# Tuning an antibody against a HIT family protein

The target is a HIT family protein from Dermacoccaceae: MNDVCLVCAEVTGAQPVPGGFLEQCNTVVVFHCPVVAPATDVYAGHLFVVPRRHAAGFADLTMSEAASVGQALARWSLALERAGAEHVYVVRVGHAFPHLHVMLLPRWPGTPESVSWSEVDRWPGARRGDTEFATEVVDELRRLAAV

The starting antibody Fv, with each chain numbered sequentially and prefixed H: or L: (target residues have no prefix), is: VH: EVQLQESGPSLVKPSQTLSLTCSVTGDSITSDYWSWIRKFPGNKLEYMGYINDAGRSYYHPSLKSRISITRDTSKNQYYLQLNSVTTEDTATYYCASNTYEVWGAGTTVTVSS VL: DIVLTQSPATLSVTPGDSVSLSCRASQSIKKNLHWYQQKSHESPRLLIKYANQLESGIPSRFSGSGSGTDFTLSINSVETEDFGMYFCQQMRLGQDTFGGGTKLEIK

Predicted starting complex, target first:
Amino acid sequence: MNDVCLVCAEVTGAQPVPGGFLEQCNTVVVFHCPVVAPATDVYAGHLFVVPRRHAAGFADLTMSEAASVGQALARWSLALERAGAEHVYVVRVGHAFPHLHVMLLPRWPGTPESVSWSEVDRWPGARRGDTEFATEVVDELRRLAAV
Amino acid sequence: EVQLQESGPSLVKPSQTLSLTCSVTGDSITSDYWSWIRKFPGNKLEYMGYINDAGRSYYHPSLKSRISITRDTSKNQYYLQLNSVTTEDTATYYCASNTYEVWGAGTTVTVSS
Amino acid sequence: DIVLTQSPATLSVTPGDSVSLSCRASQSIKKNLHWYQQKSHESPRLLIKYANQLESGIPSRFSGSGSGTDFTLSINSVETEDFGMYFCQQMRLGQDTFGGGTKLEIK
């Protein structure tokens, strides 16, 4: 009875994500942002932490779901820091897209200090690439998380 | 207990391909990530690359044009190929588990005419 | 690439001495720094991960400290079995590197 949405499609596997899920359980999945047309690239390490259930926002989460989301945010923030991120931003926006998705956005070394946290993915030197590039990032994050 | 053992030739001529095998016991090679590292004369260590649990391989950029890491899950082995070797590739080659917690004994390869 | 610079290159000590080995990174790696020992004719052995986490089975006379760019491996009361090479290492997205090593030798 949920509406069809892109996030639901990603959670169910109907929309493939680069390198598959970084993490999944009954309540939560974690994946790298895919290249979505008309875009031709995606920002390195742009991760989504998403409840499997089509929850509209944080207020709709069960305590179990909230705990799983929080633990995944911590785990993959650590992996991004191990990969070299100087900071990891936890971002919840997108009220126009009603399936809750929490983003992790790394600030990679070499990002000028003048670049806002909200622009780390879009400044001219941002580390961006295609699906093969994102798959490599995912595999490296798995390697670093396994330590 | 996981154990790793390198095998292959001790002498390779310049311009040839260096081929090494790592035999893994005590664990399945599909259960972990597996690396190749080499140690040059003078004790400098160099990371070369790895193969993950799904069989995808990733390489240090300086070697990417001439390195290949592959595996054979039925033999529980993974492999290093290094093309177009020169005397500068003379080193002791190690295989190692993820994060370098378990290492093989190493095999010394000399590249010489 | 991140360069790891180890100093001194050689450290000559008598058993029983306490020593510190330095590793400096060319840019901040937070606590993502690991220490290895390699004795003559042996493979490297992991001692410390993430700057200060002692591996299981490693004697408590070994300890690690530091964060950012400056890291130290300390050995309290060096034993004869401790002589050999010590390497620091860091892991990053596509940029794993090792330091040049410090040789710990008997005086």

All structures and binding changes here come from a model's predictions, not from measurements.

## Step 1: Two heavy-chain tyrosines

Does binding survive H:p.Tyr50Asp and H:p.Tyr58Ser intact? H:Tyr50 rests against target Glu140 and Arg143, while H:Tyr58 lies on Glu136 and hydrogen-bonds to Asp139.

No, predicted binding weakens sharply, and the starting design remains the incumbent. The model cannot place this variant reliably. Removing both rings while adding negative charge near Glu140 is a plausible cause.

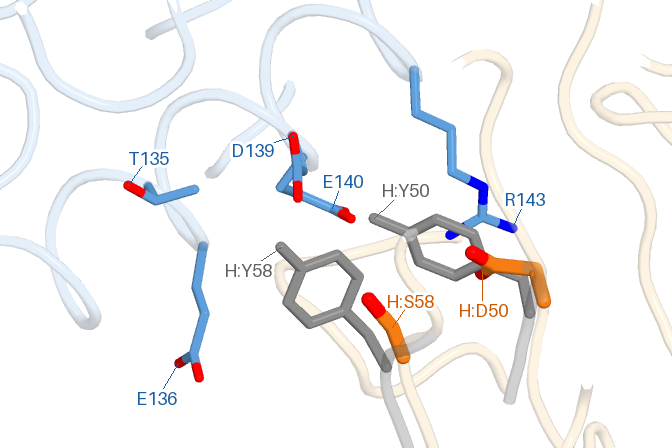
H:p.Tyr50Asp and H:p.Tyr58Ser, with old side chains gray, new ones orange, and target Glu136, Asp139, Glu140 and Arg143 blue. The close-ups each come from a single predicted structure, whose polar contacts are dashed; the discussion ignores those that don't recur across predictions.

## Step 2: Neighbors in CDR-H1

Suppose H:p.Asp32Asn and H:p.Tyr33Phe are introduced. What happens to binding? H:Asp32 has no stable target contact, and H:Tyr33 leans on Arg142 and Arg143.

It likely improves, making this the incumbent. H:Asn32 stays off the target, H:Phe33 keeps both arginine contacts, and H:Asp53 gains a salt bridge to Arg142. Dropping the hydroxyl may help that bridge form, though neither substitution is tested alone.

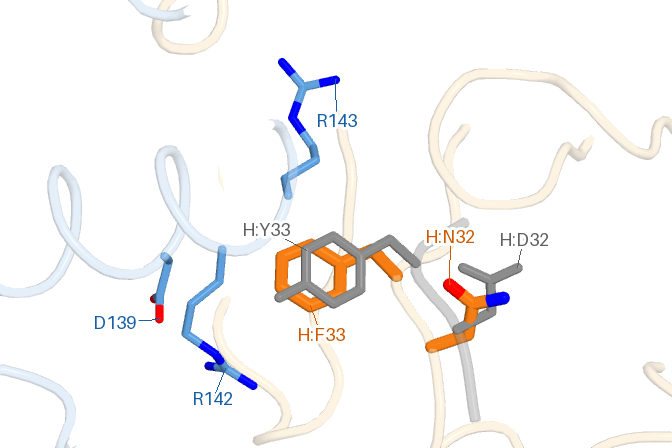
H:p.Asp32Asn and H:p.Tyr33Phe with target Asp139, Arg142 and Arg143.

## Step 3: Along CDR-H2

Do H:p.Asn52Thr and H:p.Ala54Glu reduce affinity? H:Asn52 hydrogen-bonds to Asp139, whereas H:Ala54 makes no lasting contact.

No, predicted affinity increases, and both substitutions carry forward. H:Thr52 packs against Asp139 in place of the hydrogen bond, and H:Glu54 just grazes Arg142. A better fit or extra negative charge near that arginine could be responsible.

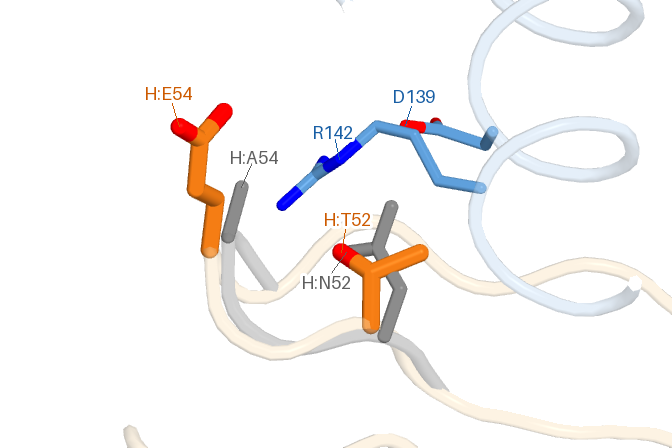
H:p.Asn52Thr and H:p.Ala54Glu with target Asp139 and Arg142.

## Step 4: Two rings and an arginine

Does binding withstand H:p.Phe33Trp, H:p.Arg56Leu and L:p.Tyr50Phe? H:Phe33 touches Arg142 and Arg143. H:Arg56 touches Thr135 and forms a salt bridge with Asp139, close to the like-charged Arg142. L:Tyr50 lies against Arg82 and Val147.

No, modelled binding falls steeply, so the incumbent stays. No dependable arrangement of the complex emerges. Tryptophan may be too bulky, and leucine cannot keep the salt bridge, but the effects cannot be separated.

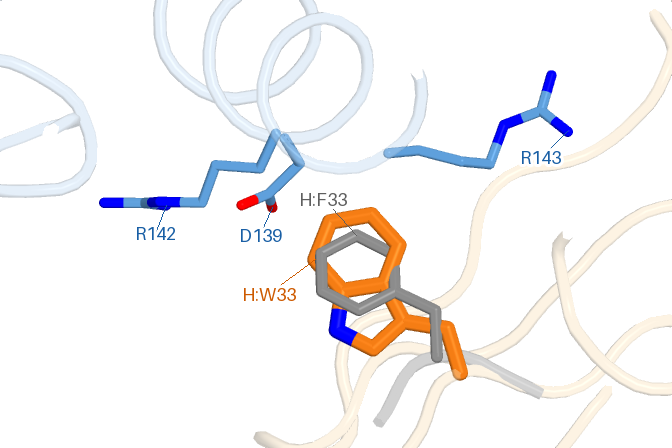
H:p.Phe33Trp with target Asp139, Arg142 and Arg143.

## Step 5: Proline and a longer acid

What would H:p.Phe33Pro and H:p.Asp53Glu do to binding? Both existing residues engage Arg142, the aspartate by charge and the ring by packing that extends to Arg143.

It would probably weaken, and the pair is set aside. H:Pro33 reaches only Arg143, and H:Glu53 loses the salt bridge despite keeping its charge. Elsewhere, H:Glu54 approaches the like-charged Asp139, and L:Gly94 loses a backbone hydrogen bond to Glu140. Letting go of Arg142 likely contributes.

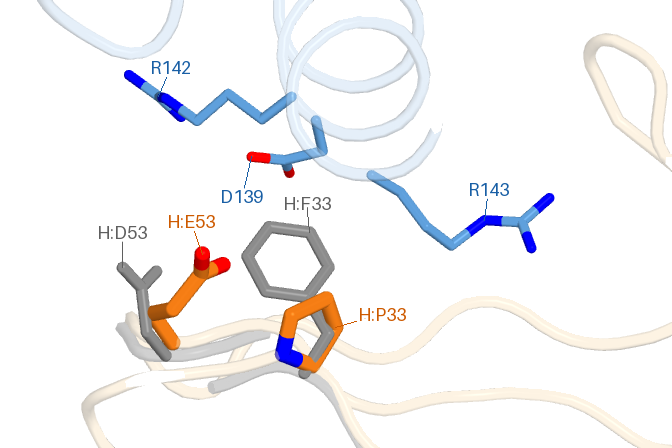
H:p.Phe33Pro and H:p.Asp53Glu with target Asp139, Arg142 and Arg143.

## Step 6: Leucine and glycine

Do H:p.Phe33Leu and H:p.Asp53Gly lower affinity? They replace the same ring on Arg142 and Arg143 and the same salt bridge to Arg142.

Yes, computed affinity decreases, leaving the incumbent in place. H:Leu33 touches only Arg143, and H:Gly53 has no steady partner. Different chemistry produces the same gap, suggesting that Arg142 is worth holding.

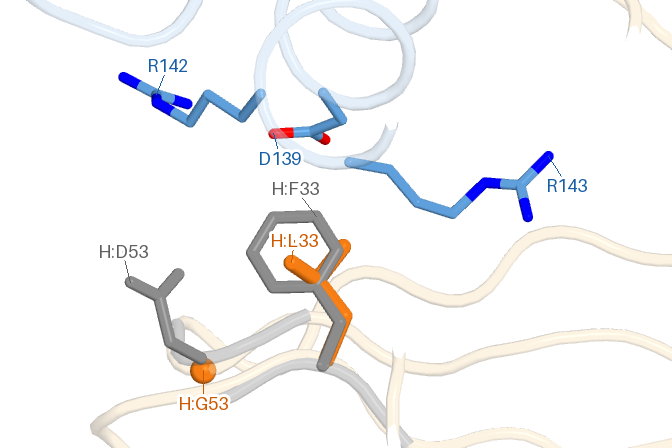
H:p.Phe33Leu and H:p.Asp53Gly with target Asp139, Arg142 and Arg143.

## Step 7: Across both chains

Does binding survive H:p.Thr52Asn, L:p.Tyr50Gln and L:p.Leu93Val intact? H:Thr52 contacts Asp139, and L:Tyr50 covers Arg82 and Val147. L:Leu93 sits against Ala83 and Glu140, with a backbone hydrogen bond to the latter.

No, it is predicted to weaken, and none is kept. H:Asn52 recovers its hydrogen bond to Asp139, but L:Gln50 only brushes its partners, and L:Val93 keeps the packing without the backbone bond. H:Glu54 again nears Asp139. Thinner light-chain contact and charge repulsion may both matter.

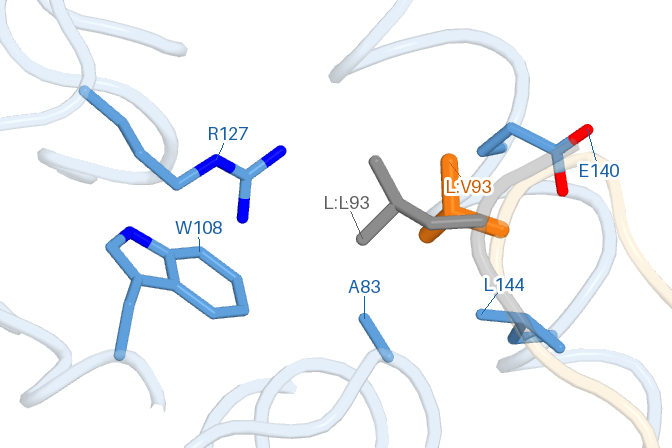
L:p.Leu93Val with target Ala83, Trp108 and Glu140.

## Step 8: Position 50 in each chain

Suppose H:p.Tyr50Trp and L:p.Tyr50Glu go in together. How does binding respond? H:Tyr50 hydrogen-bonds to Glu140 and touches Arg143, while L:Tyr50 rests on Arg82 and Val147.

Probably little changes, and the incumbent stands. H:Trp50 keeps the old contacts and adds Asp139. L:Glu50 forms a salt bridge with Arg82 and still touches Val147. However, H:Asn98 loses its hydrogen bond to the Arg143 backbone, so gains and losses may cancel.

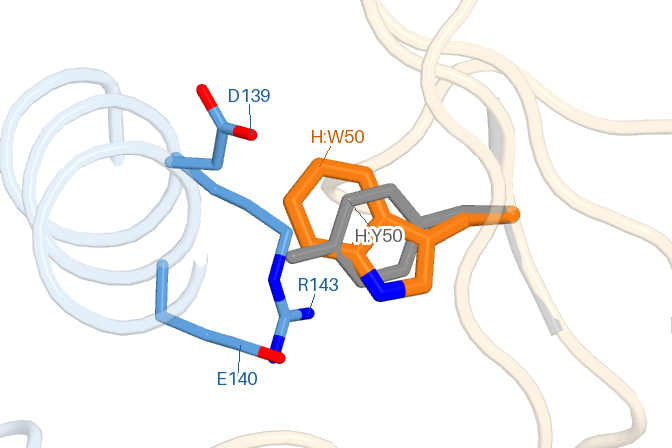
H:p.Tyr50Trp with target Asp139, Glu140 and Arg143.

## Step 9: All three heavy-chain loops

Do H:p.Phe33Tyr, H:p.Tyr58Arg and H:p.Glu101Val reduce affinity? H:Phe33 meets Arg142 and Arg143, H:Tyr58 meets Glu136 and Asp139, and H:Glu101 has no regular contact.

No, predicted affinity holds steady, and the incumbent is retained. H:Arg58 forms salt bridges with Glu132, Glu136 and Asp139. H:Tyr33 hydrogen-bonds to the Asp139 backbone but leaves Arg142, which also loses H:Asp53. H:Val101 stays uninvolved. The new charge pairs may offset the loss at Arg142.

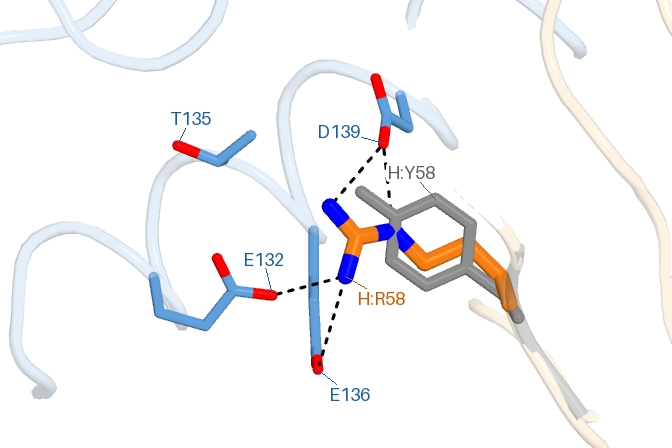
H:p.Tyr58Arg with target Glu132, Glu136 and Asp139.

## Step 10: Tyrosines to arginines

Does binding come through H:p.Tyr58Arg and L:p.Tyr50Arg intact? The heavy-chain tyrosine faces Glu136 and Asp139, and the light-chain one faces Arg82 and Val147.

Yes, modelled binding is about the same, though the incumbent stays. H:Arg58 again pairs with the acidic patch, while L:Arg50 loses Val147 and sits against the positive Arg82. A charge match may balance a mismatch, or both substitutions may matter little.

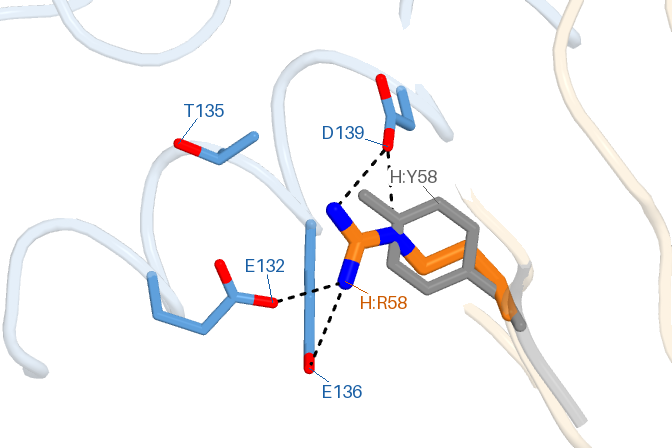
H:p.Tyr58Arg with target Glu132, Thr135, Glu136 and Asp139.

## Step 11: A hydroxyl and an acid

What would happen to binding with H:p.Phe33Tyr and H:p.Asn98Asp? H:Phe33 lies on Arg142 and Arg143, while H:Asn98 touches Arg143 and hydrogen-bonds to its backbone.

It would probably weaken, so neither is adopted. H:Tyr33 again trades Arg142 for Asp139, and the H:Asp53 salt bridge disappears. H:Asp98 still touches Arg143 but loses the hydrogen bond, plausibly because aspartate lacks asparagine's amide donor. Either loss could contribute.

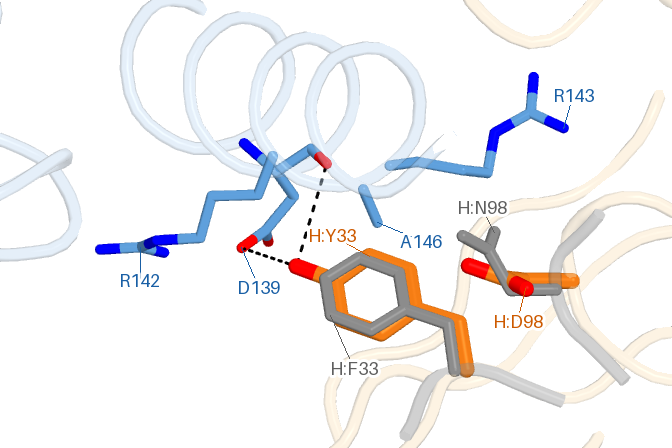
H:p.Phe33Tyr and H:p.Asn98Asp with target Asp139, Arg142 and Arg143.

## Step 12: Around Arg143

Do H:p.Phe33Leu and L:p.Asp96Pro lower affinity? H:Phe33 contacts Arg142 and Arg143, and L:Asp96 forms a salt bridge with Arg143 despite lying near Glu140.

Yes, predicted affinity drops greatly, and the incumbent remains. The model finds no convincing docking. Leucine accompanies a milder decline in step 6, which casts suspicion on proline: it removes the charge and constrains the backbone.

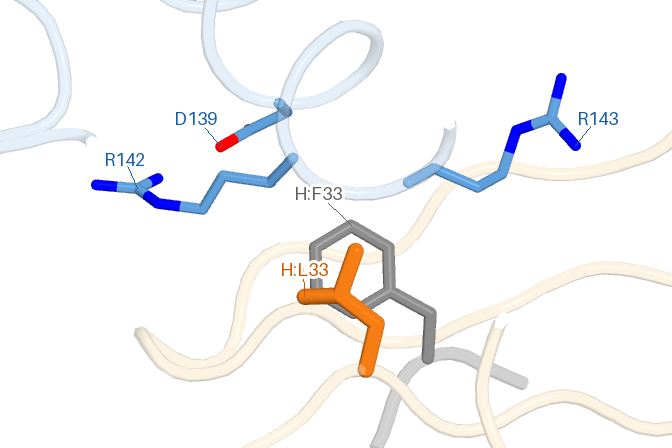
H:p.Phe33Leu with target Asp139, Arg142 and Arg143.

## Step 13: Two tyrosines and an aspartate

Does binding survive H:p.Tyr58Phe, H:p.Tyr100Ser and L:p.Asp96Val? H:Tyr58 touches Glu136 and hydrogen-bonds to Asp139, H:Tyr100 skims Arg143, and L:Asp96 pairs with that arginine.

No, it is expected to weaken severely, and the variant is dropped. Its placement is too uncertain to reveal contacts. Losing L:Asp96 is the common thread with step 12, although other substitutions accompany it both times.

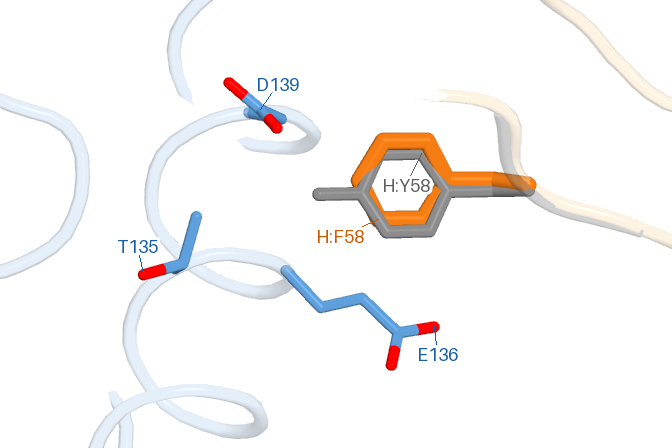
H:p.Tyr58Phe, overlaid on the incumbent's pose, with target Thr135, Glu136 and Asp139.

## Step 14: Threonines out and in

Suppose H:p.Thr99Gly, L:p.Asn52Thr and L:p.Arg92Thr are introduced. What happens to binding? H:Thr99 rests on Val147, L:Asn52 has no stable contact, and L:Arg92 hydrogen-bonds to the Gly84 backbone.

It likely improves, and all three join the incumbent. H:Gly99 scarcely reaches Val147, L:Thr52 stays off the target, and L:Thr92 settles against Ala83. L:Met91 now touches Val147, and L:Leu93 gains a backbone-to-backbone hydrogen bond with Ala83, though H:Asn98 stops packing against Arg143. Smaller side chains may let the light chain sit closer.

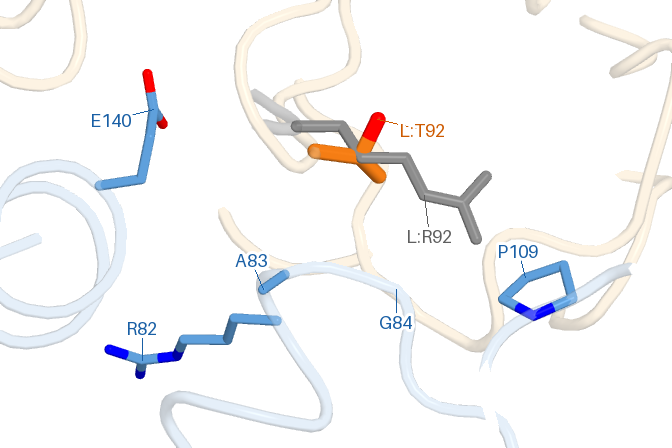
L:p.Arg92Thr with target Arg82, Ala83 and Gly84.

## What this target wants

The best design combines steps 2, 3 and 14 and is predicted to bind far better than the start: VH: EVQLQESGPSLVKPSQTLSLTCSVTGDSITSNFWSWIRKFPGNKLEYMGYITDEGRSYYHPSLKSRISITRDTSKNQYYLQLNSVTTEDTATYYCASNGYEVWGAGTTVTVSS VL: DIVLTQSPATLSVTPGDSVSLSCRASQSIKKNLHWYQQKSHESPRLLIKYATQLESGIPSRFSGSGSGTDFTLSINSVETEDFGMYFCQQMTLGQDTFGGGTKLEIK

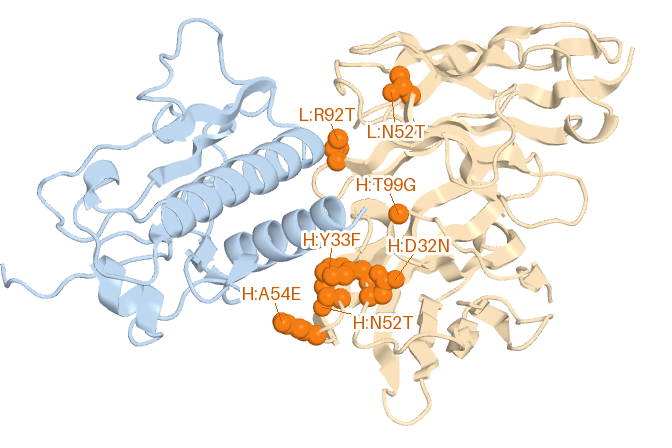
The final complex, with the target pale blue, the binder pale orange and side chains that differ from the start as orange spheres.

Along the target helix spanning Thr135 to Arg143, the predictions favor aromatic packing beside complementary charges. H:Phe33 covers Arg142 and Arg143, H:Asp53 and L:Asp96 supply their respective salt bridges, and H:Asn98 hydrogen-bonds to the backbone. The helix's acids suit hydrogen-bond donors and positive charge: H:Tyr50 at Glu140, and H:Arg56 and H:Tyr58 at Asp139, with compact H:Thr52 alongside. H:Trp50 and H:Arg58 appear tolerated in the combinations tried.

Around Glu81 to Glu86 and Val147, the favored design uses positive L:Lys30, polar L:Asn32, aromatic L:Tyr50, small L:Thr92, and hydrophobic L:Met91 and L:Leu93.

Because substitutions always come in groups, lessons about single positions remain inferences. The predictions argue most strongly against replacing L:Asp96 with a nonpolar residue, shrinking H:Tyr50 and H:Tyr58 together, or combining H:Trp33, H:Leu56 and L:Phe50. They also discourage giving up Arg142 without gaining something in return.